Biochemist: The target is a ribosomal L7Ae/L30e/S12e/Gadd45 family protein from Proteinivorax, or possibly one domain of it: MISLLGFARKAGKLSLGSTAVEKSIKAKKAKLIIITEDASNNTKDNFYKKANSMHIPIIEKFNQKQLGNALGKSNTTVVSIVDKGFAKAILKKWEGGKYSVE

The starting binder is this nanobody: QVQLVESGGGLVQAGGTLKLSCAASGSIFYLFWMAWYRQAPGKQRELVASIVASRYTYYADSVKGRFTISKDNAENTLYLRMNSLKPEDTAVYYCKALALTPDDIDDYWGQGTQVTVSS

Predicted structure:
Amino acid sequence: MISLLGFARKAGKLSLGSTAVEKSIKAKKAKLIIITEDASNNTKDNFYKKANSMHIPIIEKFNQKQLGNALGKSNTTVVSIVDKGFAKAILKKWEGGKYSVE
Amino acid sequence: QVQLVESGGGLVQAGGTLKLSCAASGSIFYLFWMAWYRQAPGKQRELVASIVASRYTYYADSVKGRFTISKDNAENTLYLRMNSLKPEDTAVYYCKALALTPDDIDDYWGQGTQVTVSS
């Protein structure tokens, strides 16, 4: 699953951080939101509300360290996938690997 | 595939209460969000309320404070409790869900349930 995030970034299909993710949501480009389990409650509340309003799938996965290491950017708590193909592949690994558990 | 089945509609006097249900069934891995829409005769379908993660809710201004959306995760059932009903709430109410299935991520609609509020 983490390797798919790296591929999505290289393909220009990943938005990193709160500002970029909010822009991708407003532009109707976001197809999946991933927020880290250690993101603050305020950050989670903000993005869950936006996902609800815009009907975008949102999952909690990874911590800031895992995401930062995979994407080469520290303190990243939220990303969006702006391609349906990458989003679908990521979600299948998320559910198909552990049946609603990580 | 996913099926959404609404129930609980009917005829009620103004000021009355109704509780709508929407049961989701089929091969569902996850329900990302669920919502209620309504369509009055001659009008476009409008969002009434939505819920994600069984706790984050949104309400249209016209129903805020009167309607409550909730979800039972164990039964995959969405509810809409409608209090202080007005004649302008008369519409067909539809359930909508965004679901992950083994094959796809897609939107699903129910067939609707009629709510009629008499004055």

How does it sit?

Structural biologist: Every structure here, and every gain, loss or tie, is a computational estimate rather than a measurement. Numbering is sequential along each chain, without an antibody scheme. CDR1 lies against the target's H55 and P57 loop and its helical L91, W94 and E95. CDR2 meets target D45, Y48 and N52, on another helix, while CDR3 reaches target P57, K88, L91 and E95.

Biochemist: Binder P102, in CDR3, only grazes target K92. What is the verdict on P102R?

Structural biologist: Neutral, as predicted against the starting design, which remains our baseline. Arginine also just brushes K92, so it seems to add little.

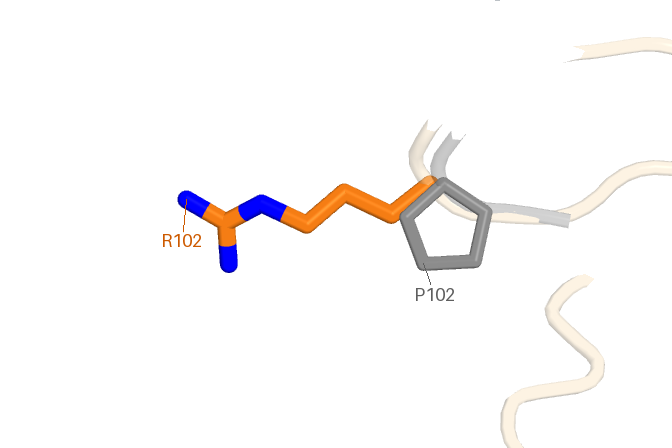
P102R, with no target residue close enough to draw; close-ups show old side chains in gray, new ones in orange and target residues in blue. Here and below, any dashes link polar atoms that lie close in one sampled model; the description keeps to bonds found in a majority of the models.

Biochemist: Binder F32, in CDR1, rests on target P57 and L91. Does F32Y with P102T reduce binding?

Structural biologist: Yes, predicted binding falls, and the baseline stays. No reliable pose emerges, and neither replacement can be blamed alone.

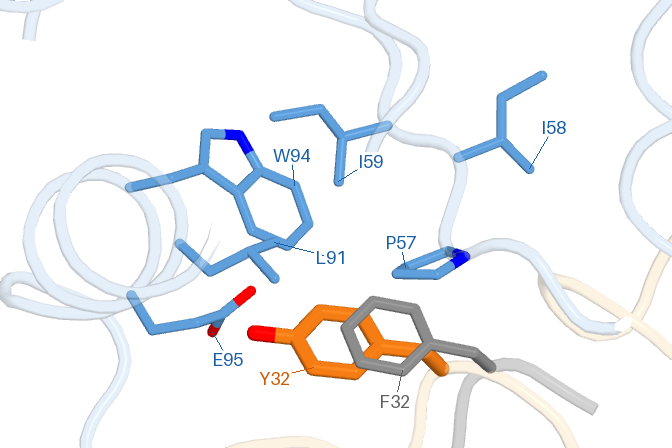
F32Y near target P57, L91, W94 and E95.

Biochemist: Binder I105, in CDR3, leans on target K88 and L91. With I105L and P102E, is binding tightened or loosened?

Structural biologist: Seemingly neither in the prediction, so we keep the baseline. E102 forms a backbone hydrogen bond with target K92. L105 forms one with target K84 and keeps K88 but leaves L91. Binder R55 also gains a salt bridge to target D45, yet the changes bring no net benefit.

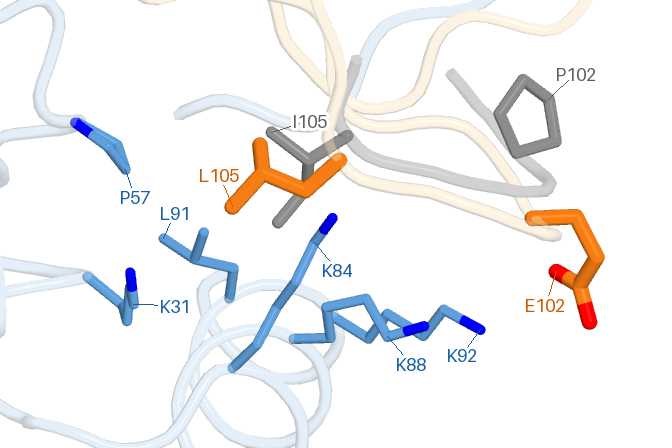
I105L and P102E near target K84, K88, L91 and K92.

Biochemist: Binder Y56, in CDR2, hydrogen-bonds to target D45 and lies against it and Y48. Does Y56L compromise binding?

Structural biologist: Yes, it is predicted to, and is dropped. The pose is uncertain, but leucine lacks both the hydroxyl and the flat ring, and either may matter.

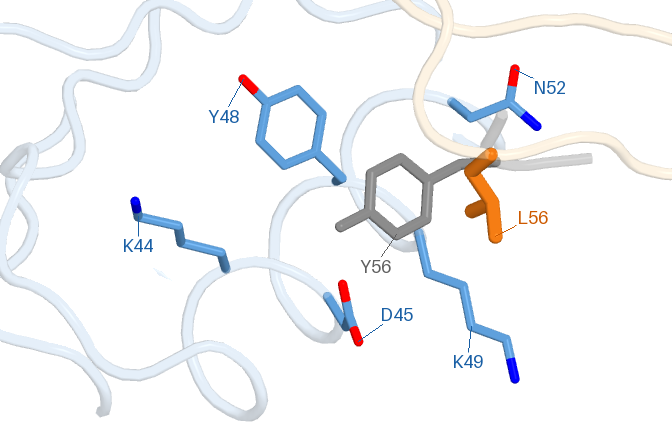
Y56L near target D45, Y48, K49 and N52.

Biochemist: Binder L98, in CDR3, shares target P57 with binder F32. Is the variant with F32H and L98I predicted to be the better binder?

Structural biologist: No, predicted worse, with no dependable pose, so it is set aside. A more polar ring or a differently branched chain could spoil this nonpolar contact.

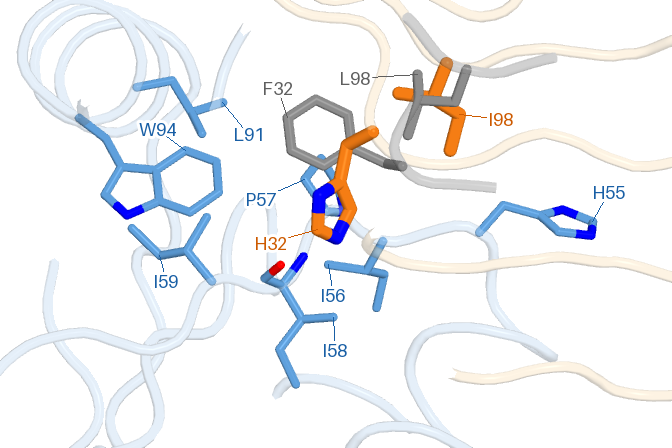
F32H and L98I near target H55, P57 and L91.

Biochemist: Take F32I alone, replacing the ring on target P57 and L91. Does that variant retain less affinity than the baseline?

Structural biologist: Yes, much less in the prediction, and we discard it. It finds no convincing pose. Isoleucine is still hydrophobic, so the ring's size and shape probably count.

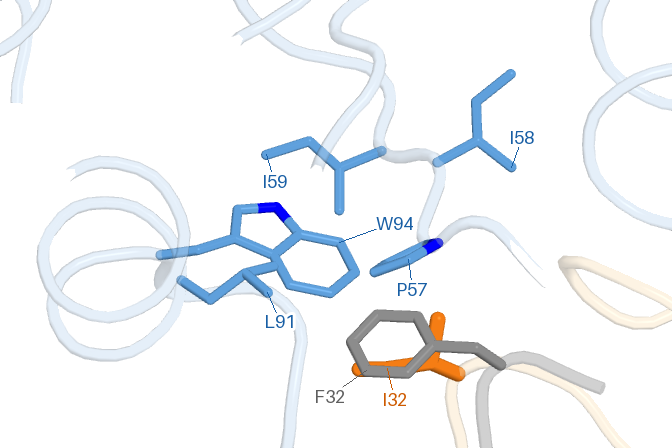
F32I near target P57, I59, L91 and W94.

Biochemist: Binder F29, in CDR1, lies on target E95, and binder I105 on target K88 and L91. Your verdict on F29R with I105N?

Structural biologist: Predicted neutral, leaving the baseline unchanged. R29 only skims target K92, without pairing with E95, and N105 skims target P57 and L91. Binder Y56 picks up target K44. Neither original side chain appears essential here.

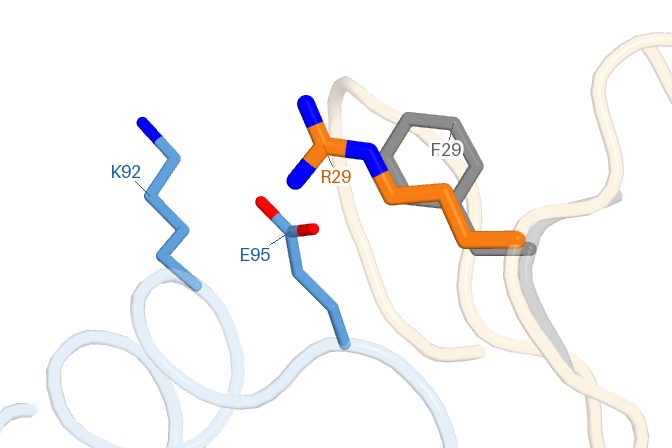
F29R near target K92 and E95.

Biochemist: Binder S50, in CDR2, hydrogen-bonds to target N52, and binder D104, in CDR3, forms a salt bridge with target K88. Do S50R and D104N together reduce binding?

Structural biologist: Yes, predicted binding drops sharply, with no trustworthy pose, and the pair is rejected. Arginine may crowd serine's space, though the lost charge could contribute.

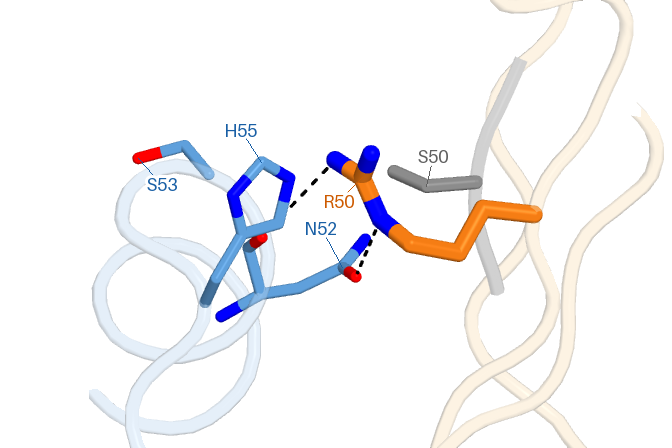
S50R near target N52, S53 and H55.

Biochemist: Now D104N with I105L, altering both binder side chains on target K88. Tightened or loosened?

Structural biologist: Neither, going by the model, so the baseline stands. N104 has no lasting contact, and L105 rests on target L91. The salt bridge looks dispensable, which points toward S50R in the previous variant without proving it.

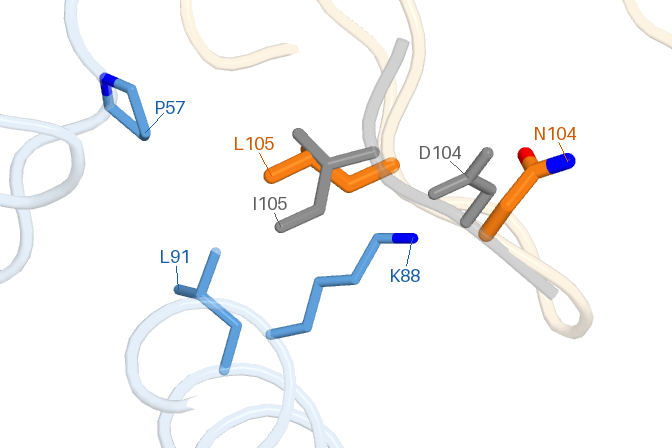
I105L and D104N near target P57, K88 and L91.

Biochemist: In CDR1, binder F29 touches target E95 and binder Y30 touches target W94. Does F29I with Y30G compromise binding?

Structural biologist: No, it's a predicted improvement and becomes the baseline. I29 keeps E95, which G30 grazes and binder F32 now reaches. Binder R55 gains target K44 and a salt bridge to D45, while binder I105 leaves target L91. Shedding bulk may let the loop settle differently, but the credit is shared.

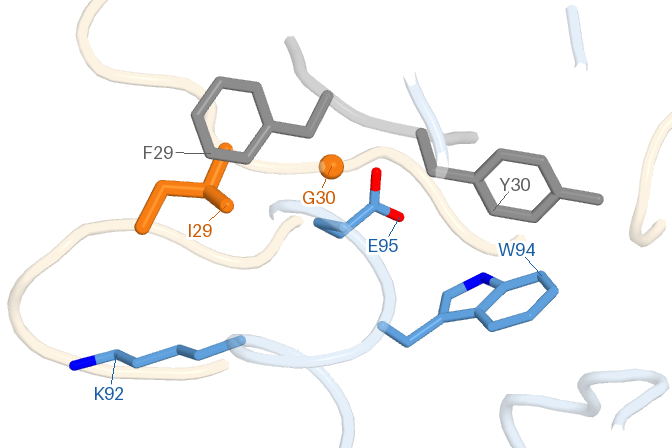
F29I and Y30G near target K92, W94 and E95.

Biochemist: Binder V52, in CDR2, now sits against target N52. Is V52T predicted to bind better?

Structural biologist: No, predicted far worse, so valine stays. There is no reliable pose. Threonine trades a methyl for a hydroxyl without adding reach, perhaps losing nonpolar contact and leaving a polar group unpaired.

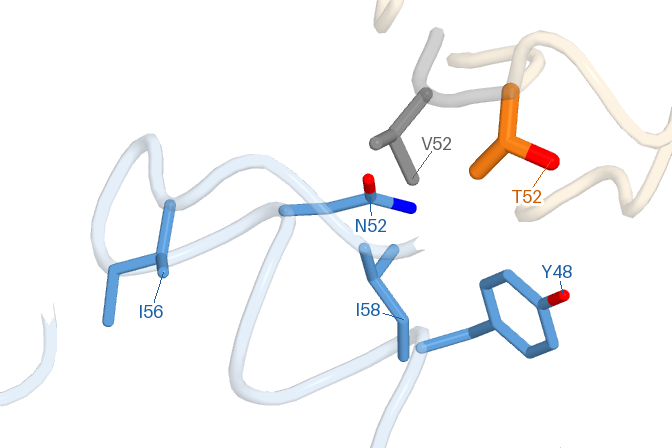
V52T near target Y48, N52, I56 and I58.

Biochemist: Binder I29 rests on target E95. Does the I29Q variant retain less affinity?

Structural biologist: Yes, less by prediction, and we keep isoleucine. The pose shifts, with Q29 just brushing target V101. Binder F32 loses target E95 and binder R55 its salt bridge, though binder I105 regains target K88 and L91. Isoleucine may help hold this particular arrangement.

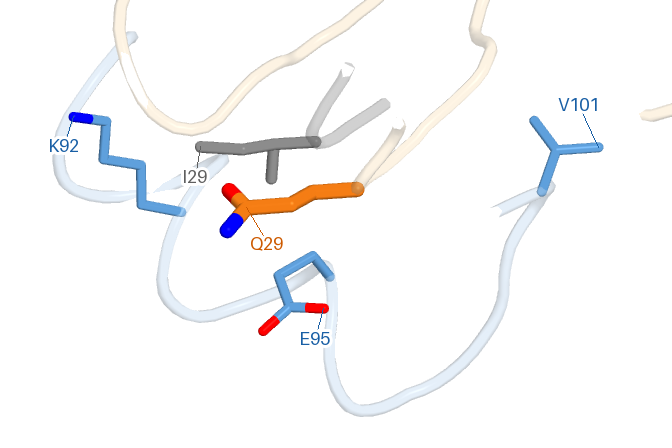
I29Q near target K92, E95 and V101.

Biochemist: Binder F32 now covers target P57, L91 and E95, while binder S54, in CDR2, has no persistent contact. The verdict on F32Y with S54N?

Structural biologist: Predicted beneficial, and both enter the baseline. Y32 keeps those contacts and adds a hydrogen bond to E95, N54 makes no stable contact, and binder I105 reaches target P57. The hydroxyl is the likelier contributor. F32Y fared worse earlier, with P102T and the original CDR1, so context seems to matter.

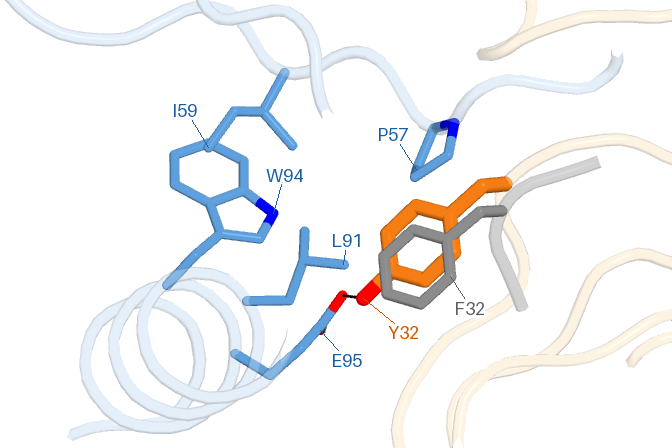
F32Y near target P57, L91, W94 and E95.

Biochemist: In CDR3, binder L98 contacts target P57, and binder L100 contacts target K88, L91 and K92. Do L98T and L100D reduce binding?

Structural biologist: Yes, heavily in the prediction, and neither is kept. No credible pose remains. Shorter, polar side chains probably cover this surface poorly, even with lysines nearby for the aspartate.

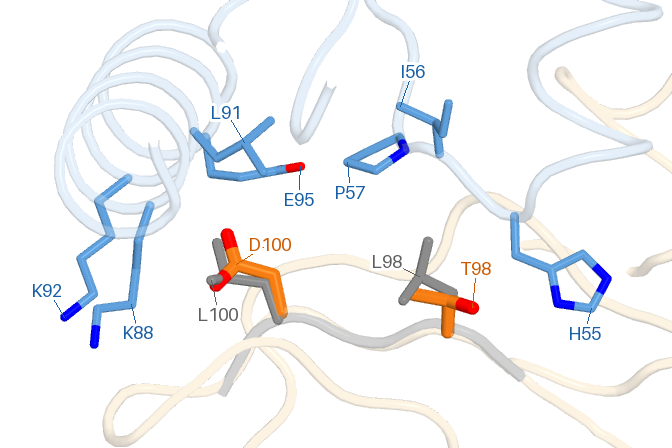
L100D and L98T laid onto the earlier design's pose, near target P57, K88, L91 and K92.

Biochemist: Binder G30 makes only glancing contact with target E95. With G30D, is binding tightened or loosened?

Structural biologist: Greatly loosened, by the look of the prediction, so glycine stays. The pose is unresolved. Aspartate might repel E95, or restrict a backbone shape that glycine allows.

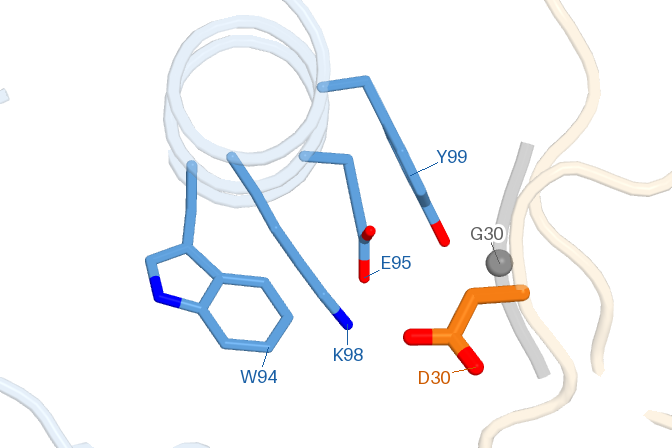
G30D near target W94, E95, K98 and Y99.

Biochemist: Binder V52 currently touches target Y48 and N52. Does V52Y compromise binding?

Structural biologist: No, it improves predicted binding and gives a new baseline. Y52 spans target Y48, P57 and I58 and hydrogen-bonds to the I58 backbone. Binder K96 and D107 gain target H55, while binder Y56 loses target K49 and N52. Unlike threonine, tyrosine seems long enough to add packing and find a polar partner.

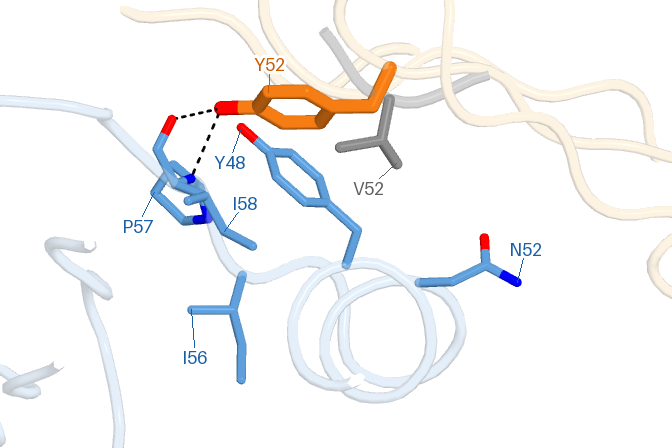
V52Y near target Y48, N52, P57 and I58.

Biochemist: Binder Y32 lies on target P57 and L91 and hydrogen-bonds to E95. Is Y32F predicted to be the better binder?

Structural biologist: No, predicted much worse, and tyrosine stays. Phenylalanine keeps the packing but loses the hydrogen bond, and binder Y58 leaves target N52. Only the hydroxyl is removed, which argues strongly for its value in this background.

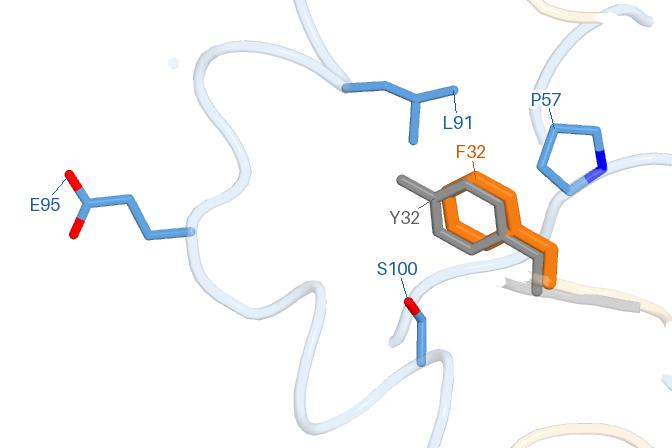
Y32F near target P57, L91 and E95.

Biochemist: In CDR2, binder A53 now has no sustained contact, and binder R55 just grazes target N41. Does the variant with A53S and R55K retain less affinity?

Structural biologist: No, it is predicted to hold more and becomes the baseline. Neither new residue contacts the target consistently. Binder Y56 regains target K49 and binder Y58 loses target N52, but the contacts don't explain the gain.

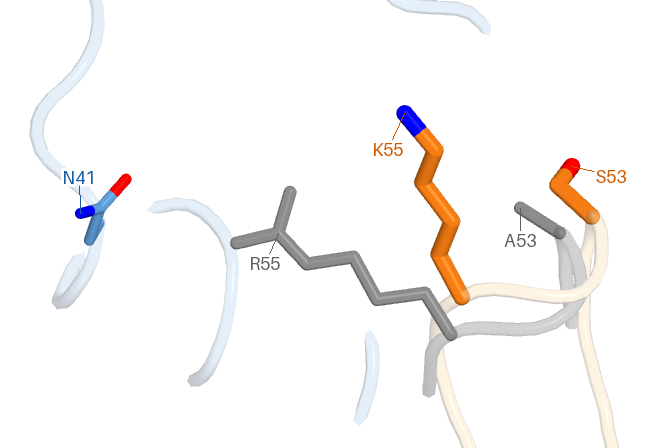
R55K and A53S near target N41.

Biochemist: Binder Y52 spans target Y48, P57 and I58. Binder I105 touches target P57 and K84, with a backbone hydrogen bond to K84. What is the verdict on Y52R with I105D?

Structural biologist: Strongly detrimental in the prediction, with no dependable pose, so the baseline holds. Both put charges beside nonpolar P57. Position 105 tolerated asparagine earlier, so I suspect the lost tyrosine more, though neither is isolated.

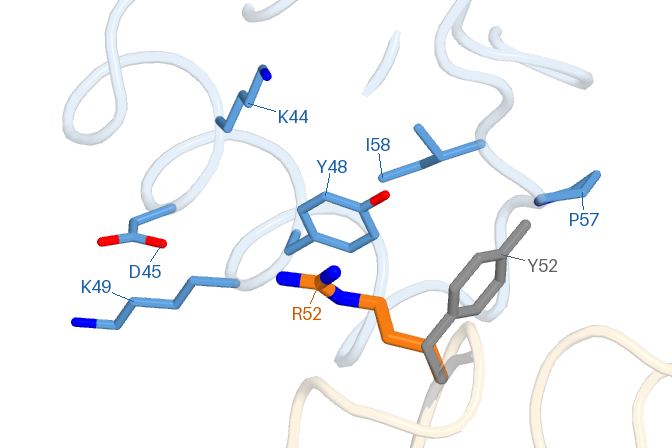
Y52R laid onto the earlier design's pose, near target Y48, P57 and I58.

Biochemist: Which design is best overall?

Structural biologist: The one carrying F29I, Y30G, F32Y, V52Y, A53S, S54N and R55K. It has a confidently modelled interface and is predicted to bind far better than the start: QVQLVESGGGLVQAGGTLKLSCAASGSIIGLYWMAWYRQAPGKQRELVASIYSNKYTYYADSVKGRFTISKDNAENTLYLRMNSLKPEDTAVYYCKALALTPDDIDDYWGQGTQVTVSS

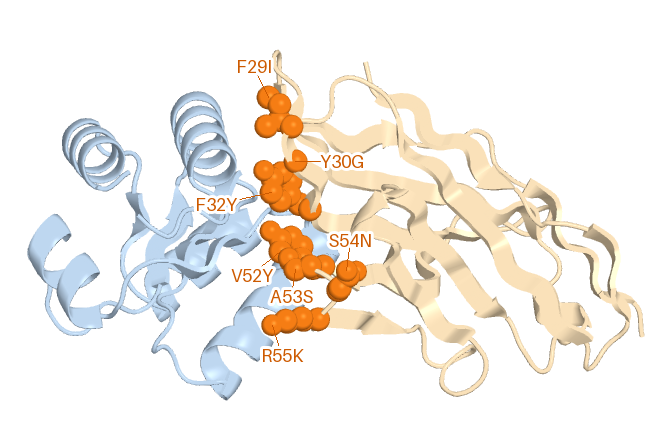
The whole final complex, with the target pale blue, the binder pale orange and side chains that differ from the start as orange spheres.

Biochemist: What does this target want from a binder?

Structural biologist: The predictions favor tyrosines at binder positions 32 and 52, flanking target P57, each combining packing with a hydrogen bond, to target E95 and the I58 backbone respectively. They also favor binder Y56 on target Y48, K49 and N52, and isoleucine at 29 with glycine at 30 near target E95. Binder W33, never varied, covers target Y48, A51, N52 and H55.

On evidence from paired replacements, they favor keeping a small serine at 50 for target N52, and leucines at 98 and 100 against target P57 and L91. Binder positions 102, 104 and 105 look more forgiving, at least in the starting design.

They disfavor removing the ring or hydroxyl at binder 32, and disfavor threonine at 52, leucine at 56, glutamine at 29 and aspartate at 30. Less certainly, they argue against new charges at 50, 52 or 100.